User: The target is thioredoxin from Strongyloidea, and the binder is a nanobody. Residues are numbered sequentially along each chain.
Target sequence: VIVSVIQVINSTSPVVVDFHADWCGPCRTLGPRLEEKVSGRNGAVLMAKINIDQAGELAMDYGVTAVPTVMSFKNGERIGMFTGVISDDEIDDFLDDAVNH
Starting nanobody: QVQLQESGGGLEQPGGSLRLSCATSGVTSPPEPMGWYRQAPGKQRELVATFFLDGRTNYADFVEGRFTISRDNAKNTVYLQMNGLRPEDTAVYYCHAALLNPPLGLALLYWGQGTQVTVSS

The predicted pose of the binder on its target:
Amino acid sequence: VIVSVIQVINSTSPVVVDFHADWCGPCRTLGPRLEEKVSGRNGAVLMAKINIDQAGELAMDYGVTAVPTVMSFKNGERIGMFTGVISDDEIDDFLDDAVNH
Amino acid sequence: QVQLQESGGGLEQPGGSLRLSCATSGVTSPPEPMGWYRQAPGKQRELVATFFLDGRTNYADFVEGRFTISRDNAKNTVYLQMNGLRPEDTAVYYCHAALLNPPLGLALLYWGQGTQVTVSS
């Protein structure tokens, strides 16, 4: 069953959404690191990926002006956001903030 | 300041042709990729065509060979040649471009203001 992006964003659990594009080199650097860190939190946070070339209107609706952009949500409300490749410590802080929200 | 300016839209008959242009200004490096999206009334914005600096192109399935994207690298301008127009091609057409910023580890995304294409039955 394919879960819609809207259903994921509206989850009662914290969700991080990675807005990316296949042609985006920095996206290929960030993506695996984010995935590994989410996996290490044992389900405390969910992850979704949105390809902006396939879902351009959705990216615009959420105000995405750069890739990679990562947003966190809980109950449909945005908790946080960052753009570009950031450090492991900053990613950890971002995920911890989402989990503890 | 980076700006994308579309032109070439207008009213046309079914089976007719239009050529859209998108000029970029305010860039410090060539945008990559560049492309076109469209949005019909009440519908979601959808990808039409993409052009990469290495010459690769991608087209949405609905294009069915009727549109051709091309680029003049000297002018940082991308074109969409639209042939065999149909009423369902009626939409606002938006230019899209990306600018890689390696120090920031990201690519910035830019959109034009749109140009209206209307195909009357």
All structures here are computed, and each change in binding is likewise a prediction, not a measurement. The first mutant pairs p.Ala107Tyr with p.Leu109Trp, both in CDR3. In the starting design, Ala107 rests against the target's Trp23 and shares a backbone-to-backbone hydrogen bond with its Val67. Leu109 lies against the target's Trp23, Ile52, Thr65, Ala66 and Val67, with a backbone-to-backbone bond to Thr65. In the computational model, does the pair tighten or loosen the complex?

Reply: It loosens the complex, by a wide margin. Neither new side chain can be placed reliably against the target. Two larger aromatic groups arriving together may be too bulky here, but the pair can't show which one matters. The starting design remains the working design.

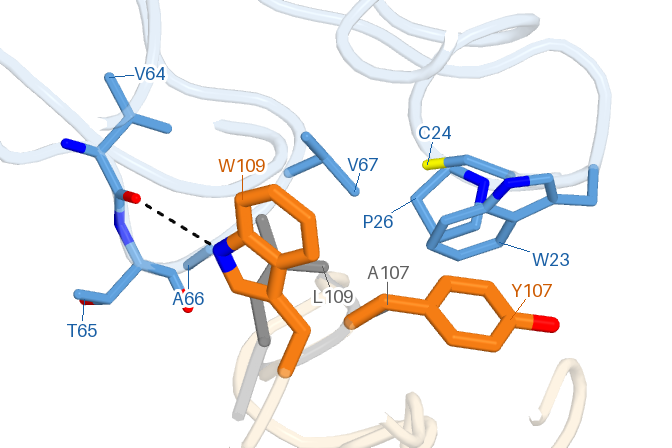
Close-up of p.Ala107Tyr and p.Leu109Trp, old side chains gray and new ones orange, with the target's Trp23, Cys24, Pro26, Val64, Thr65, Ala66 and Val67 in blue. In every panel, a dashed line is a polar contact in that particular model; the description keeps to bonds found in a majority of the models.

User: Now p.Leu109Thr alone. That leucine still has the broad contact just described. Is the mutation likely to make the binder stickier toward the target?

Reply: No, likely far less sticky. The model finds no dependable position for Thr109. Threonine is smaller and more polar than leucine, so it probably fills this largely hydrophobic site poorly. Leu109 stays.

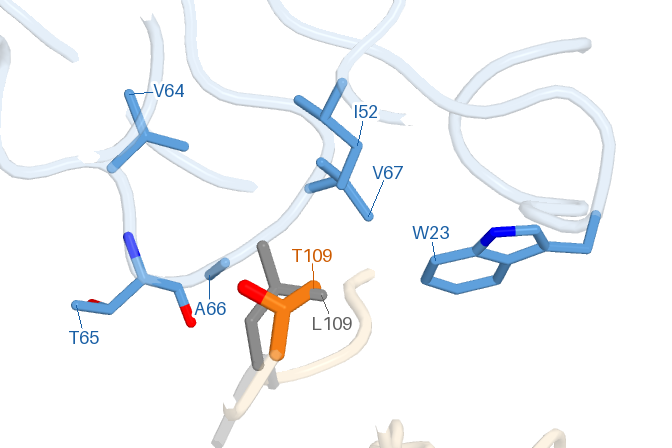
Close-up of p.Leu109Thr with the target's Trp23, Ile52, Val64, Thr65, Ala66 and Val67.

User: The next mutant combines p.Gly105Ile and p.Leu108Thr, also in CDR3. Gly105 has a backbone-to-backbone hydrogen bond with the target's Val85, while Leu108 only grazes Thr65 and Ala66. Would the binder bind better or worse?

Reply: Worse, according to the prediction. Ile105 keeps the backbone bond and adds side-chain contact with the target's Val85, and Thr108 still only grazes its two neighbours. Nearby, though, the binder's Leu106 loses its contact with Ala66, which may contribute. Neither mutation can be blamed separately, and neither is kept.

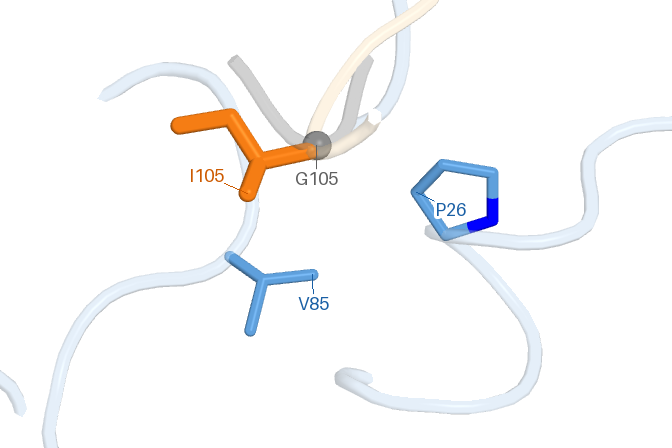
Close-up of p.Gly105Ile with the target's Pro26 and Val85.

User: Consider p.Ala107Tyr by itself, with Leu109 left in place. Ala107 touches the target's Trp23 and has its backbone bond to Val67. In the model, does this tighten or loosen the complex?

Reply: It tightens the complex. Tyr107 keeps both interactions and also reaches the target's Cys24 and Pro26, although Leu109 gives up its contact with Trp23. The larger aromatic side chain probably gains by covering more surface. This also casts suspicion on Trp109 in the first mutant. Tyr107 joins the working design.

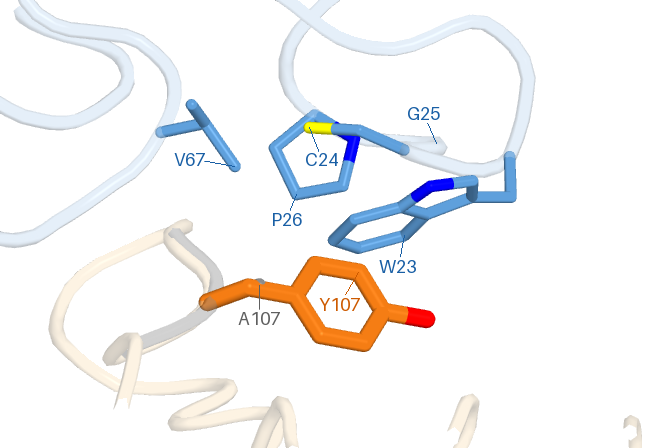
Close-up of p.Ala107Tyr with the target's Trp23, Cys24, Gly25, Pro26 and Val67.

User: Moving to CDR1, p.Pro33Lys replaces a proline that sits against the target's Trp23. Is the binder likely to become stickier?

Reply: No, likely less sticky. Lys33 still touches Trp23 and forms a salt bridge with the target's Asp53. Elsewhere, the binder's Tyr37 gains contact with Asp53 and its Arg45 with Glu57, but Gln44 loses Glu57 and Gly105 loses its bond to Val85. The new charge pairing apparently doesn't repay the disruption. Pro33 remains.

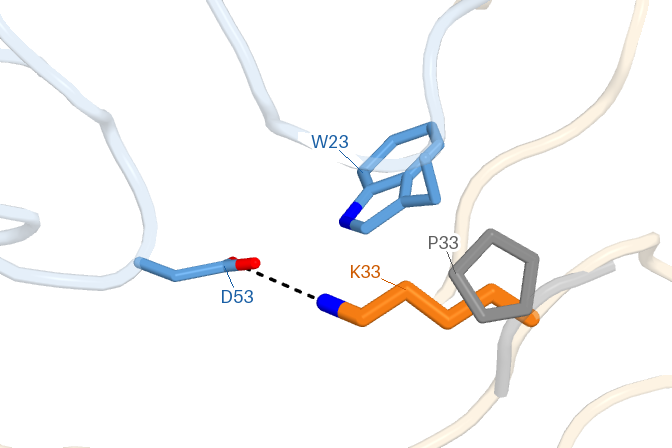
Close-up of p.Pro33Lys with the target's Trp23 and Asp53.

User: What about p.Leu104Ser in CDR3? Leu104 has only marginal contact with the target's Gly84 and Val85. Would the mutant bind better or worse?

Reply: Much worse, by prediction. Ser104 has the same marginal contact, while neighbouring Gly105 loses its backbone bond to Val85. That loss may contribute, but the contacts don't fully explain so large a drop. The working design keeps Leu104.

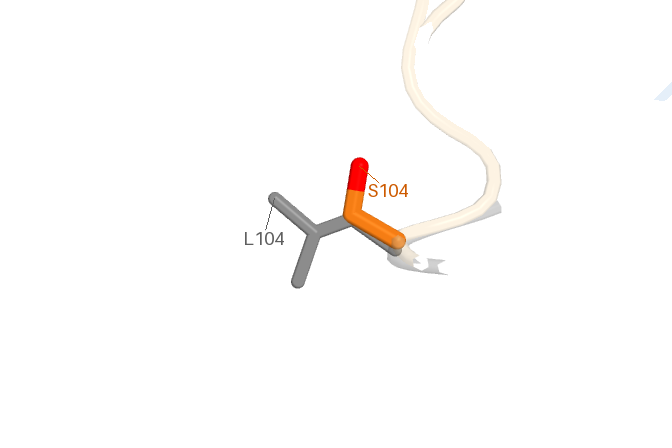
Close-up of p.Leu104Ser, with no target residue close enough to be drawn.

User: Back at position 33, p.Pro33Gly removes the side chain that rests on the target's Trp23. Does the modelled complex tighten or loosen?

Reply: It loosens greatly. Gly33 has no reliable placement at the interface. With no side chain, glycine probably can't replace proline's contact with the tryptophan. Pro33 is retained.

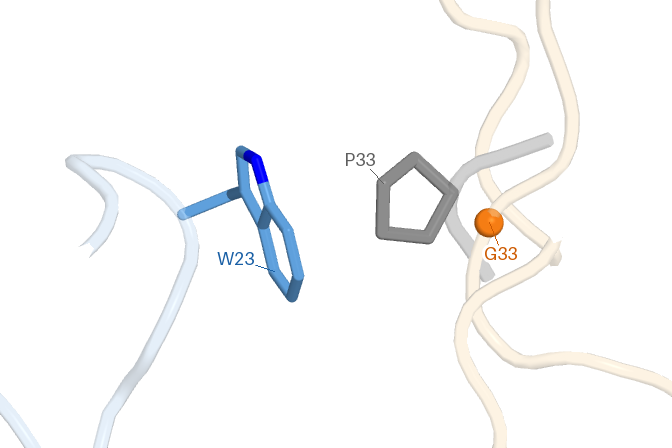
Close-up of p.Pro33Gly with the target's Trp23.

User: Next is p.Leu108Pro. Leu108 lightly brushes the target's Thr65 and Ala66. Is this mutation likely to make the binder stickier?

Reply: No, likely much less sticky. Pro108 brushes the same two residues, so its own contacts don't explain the result. One clue is that the binder's Leu106 loses Ala66, so the harm may come through the neighbouring loop. The proline is not adopted.

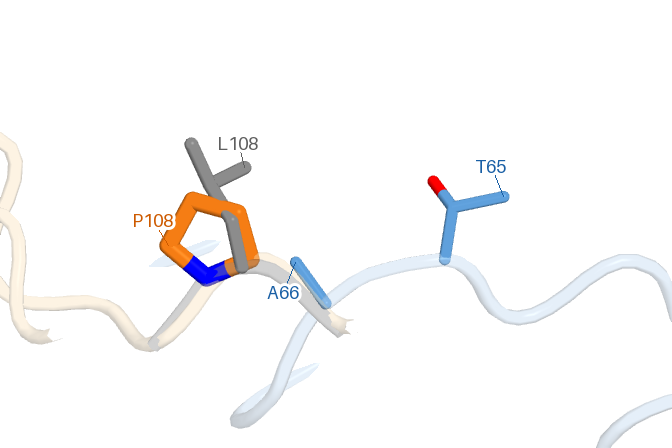
Close-up of p.Leu108Pro with the target's Thr65 and Ala66.

User: The next mutant joins p.Tyr107Thr and p.Leu109Gly. Tyr107 covers the target's Trp23, Cys24 and Pro26 and bonds to Val67 through its backbone. Leu109 touches Ile52, Thr65, Ala66 and Val67, with its backbone bond to Thr65. Better or worse?

Reply: Far worse, the model suggests. Neither replacement settles into a dependable position. Both side chains shrink, so the interface probably loses much of its buried surface, though the shares of the two mutations can't be separated. Tyr107 and Leu109 both stay.

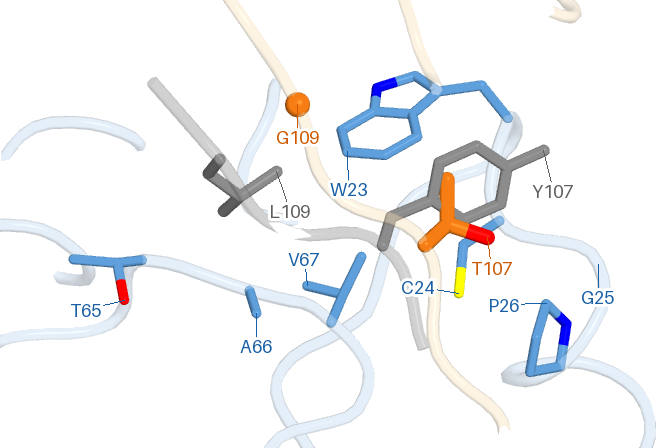
Close-up of p.Tyr107Thr and p.Leu109Gly with the target's Trp23, Cys24, Gly25, Pro26, Thr65, Ala66 and Val67.

User: Another pair is p.Leu106His with p.Leu109Ser. Leu106 lies against the target's Ala66, Thr83 and Gly84, and Leu109 has the contacts just listed. Does the pair tighten or loosen the modelled complex?

Reply: It loosens it severely. The model can't position either new residue with confidence. Two hydrophobic side chains give way to more polar ones, which probably suit these surfaces less well. The effect of His106 alone remains unknown, and the working design is unchanged.

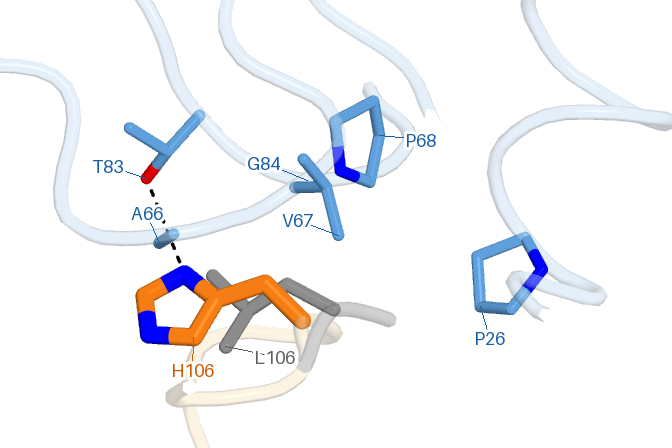
Close-up of p.Leu106His with the target's Pro26, Ala66, Val67, Pro68, Thr83 and Gly84.

User: Position 108 returns with p.Leu108Glu, again starting from a leucine that just skims the target's Thr65 and Ala66. Is the binder likely to be stickier?

Reply: Yes, likely stickier. Glu108 skims the same residues, so the listed contacts don't reveal why. The result does suggest that this edge position doesn't need a hydrophobic side chain. Glu108 enters the working design alongside Tyr107.

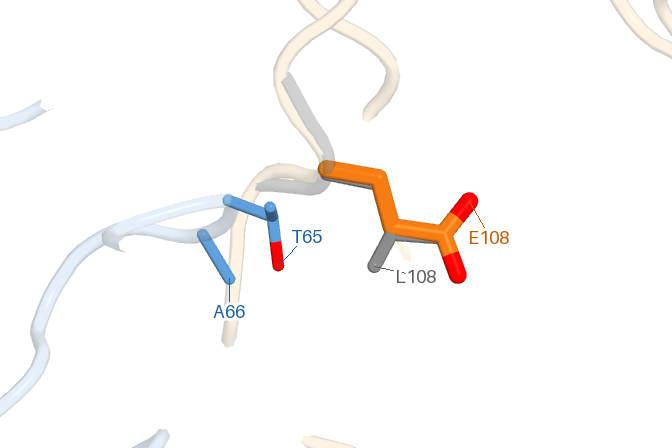
Close-up of p.Leu108Glu with the target's Thr65 and Ala66.

User: Try p.Leu100Phe in CDR3, where the leucine makes slight contact with the target's Pro26. Would binding be better or worse?

Reply: Neither; it is predicted to be similar. Phe100 makes firmer contact with Pro26, as its larger aromatic side chain might allow, but Gly105 loses its backbone bond to Val85. The gain and loss may roughly cancel. Leu100 stays.

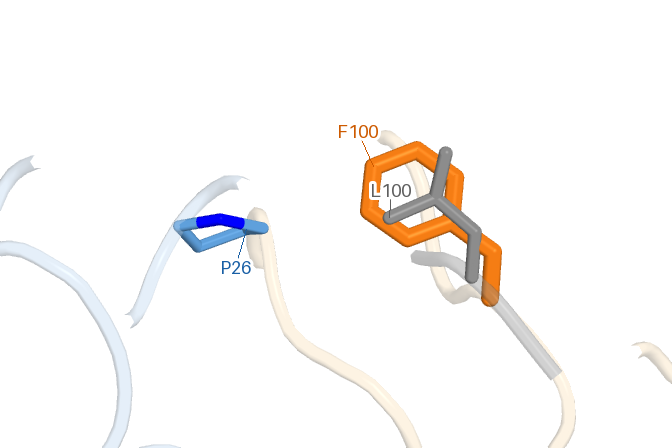
Close-up of p.Leu100Phe with the target's Pro26.

User: Now p.Gly105Asn, replacing the glycine whose backbone bonds to the target's Val85. Does the modelled complex tighten or loosen?

Reply: Neither, to any clear degree. Asn105 touches the target's Pro26 and Val85 with its side chain, but the backbone bond is gone. One interaction may simply offset the other. Gly105 is kept.

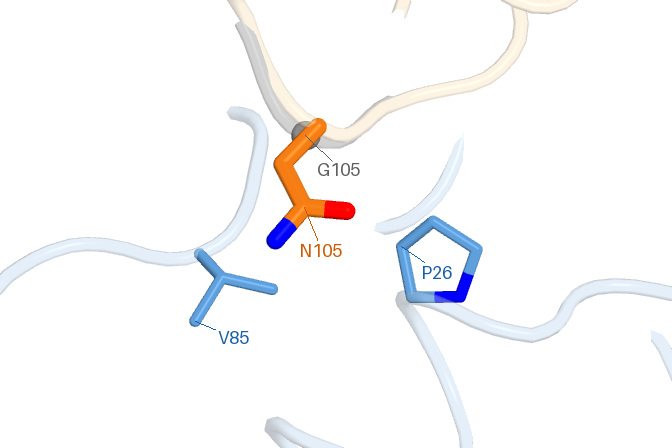
Close-up of p.Gly105Asn with the target's Pro26 and Val85.

User: The next mutant carries p.Pro33Leu and p.Leu106Met. Pro33 rests on the target's Trp23, and Leu106 on Ala66, Thr83 and Gly84. Is it likely to be stickier?

Reply: No, likely far less sticky. Leu33 still meets Trp23, but Met106 makes only faint contact across Pro26, Ala66, Val67, Pro68, Thr83 and Gly84. That weaker contact may matter, yet the pair doesn't isolate either mutation. Both original residues remain.

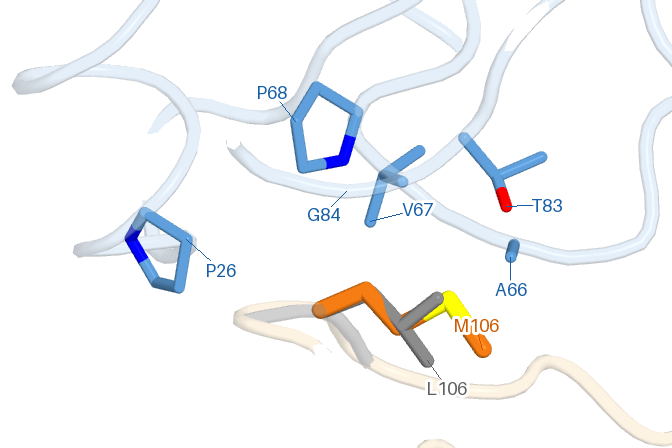
Close-up of p.Leu106Met with the target's Pro26, Ala66, Val67, Pro68, Thr83 and Gly84.

User: Then p.Leu109Gln alone. In the current working design, Leu109 touches the target's Trp23 again, along with Ile52, Thr65, Ala66 and Val67, and keeps its backbone bond to Thr65. Better or worse?

Reply: Considerably worse, in the prediction. Gln109 has no trustworthy placement. Its polar side chain is probably a poor match for this mostly hydrophobic surface, despite being longer than threonine or serine. Leu109 stays.

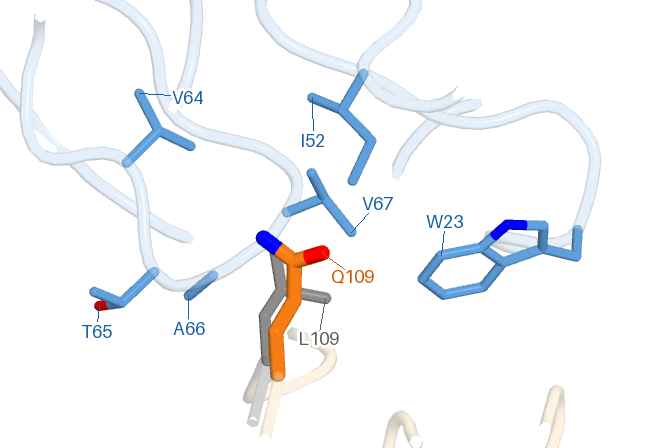
Close-up of p.Leu109Gln with the target's Trp23, Ile52, Val64, Thr65, Ala66 and Val67.

User: The next mutant combines p.Glu32Asn in CDR1 with p.Gly105Gln in CDR3. Glu32 has no steady contact with the target, and Gly105 has its backbone bond to Val85. Does the pair tighten or loosen the complex in the model?

Reply: It tightens the complex. Asn32 still has no steady target contact, while Gln105 keeps the backbone bond and adds side-chain contact with Val85. That extra contact may help, but the pair doesn't prove which mutation deserves credit. Both are carried forward.

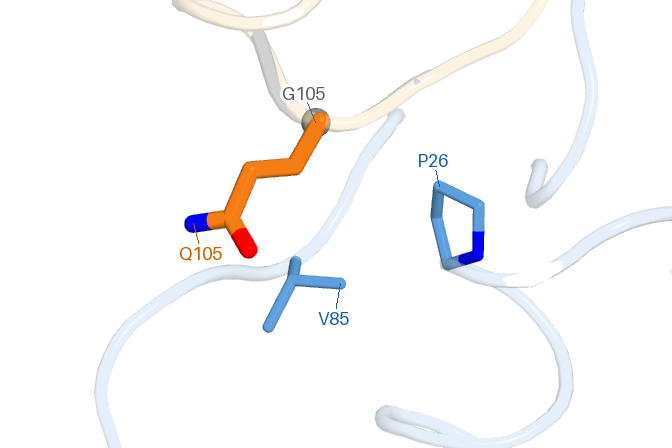
Close-up of p.Gly105Gln with the target's Pro26 and Val85.

User: Which design finishes best, and how does it compare with the start?

Reply: The best is this last working design, with Asn32, Gln105, Tyr107 and Glu108. It is predicted to bind far better than the starting nanobody, though whether it really binds is unknown.
Final sequence: QVQLQESGGGLEQPGGSLRLSCATSGVTSPPNPMGWYRQAPGKQRELVATFFLDGRTNYADFVEGRFTISRDNAKNTVYLQMNGLRPEDTAVYYCHAALLNPPLQLYELYWGQGTQVTVSS

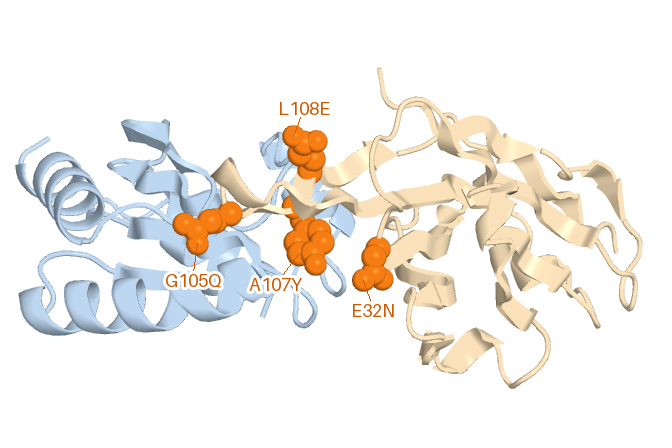
The whole final complex, with the target pale blue, the binder pale orange, and the side chains that differ from the start shown as orange spheres.

User: So what does this target want from a binder?

Reply: The predictions favor a CDR3 with hydrophobic anchors. Position 109 wants leucine against the target's Ile52, Ala66 and Val67: threonine and glutamine each fail alone, and mutants with glycine, serine or tryptophan there also fail, though alongside other changes. Position 107 favors a large aromatic, with tyrosine covering Trp23, Cys24 and Pro26.

Leucine is the safer choice at 106, although its replacements were only tried in pairs. Leucine at 104 also matters despite its slight contact, since serine costs a great deal. In CDR1, proline at 33 suits Trp23; lysine and glycine each do worse, and leucine's result is clouded by its partner mutation.

Position 108 accepts a charged glutamate but not proline. Position 105 is more tolerant: asparagine is roughly neutral, and glutamine appears in the best design, its own share unproven. Above all, the predictions advise against polar or shrunken side chains at 109, and against assuming that a new contact, even a salt bridge, makes up for what is lost around it.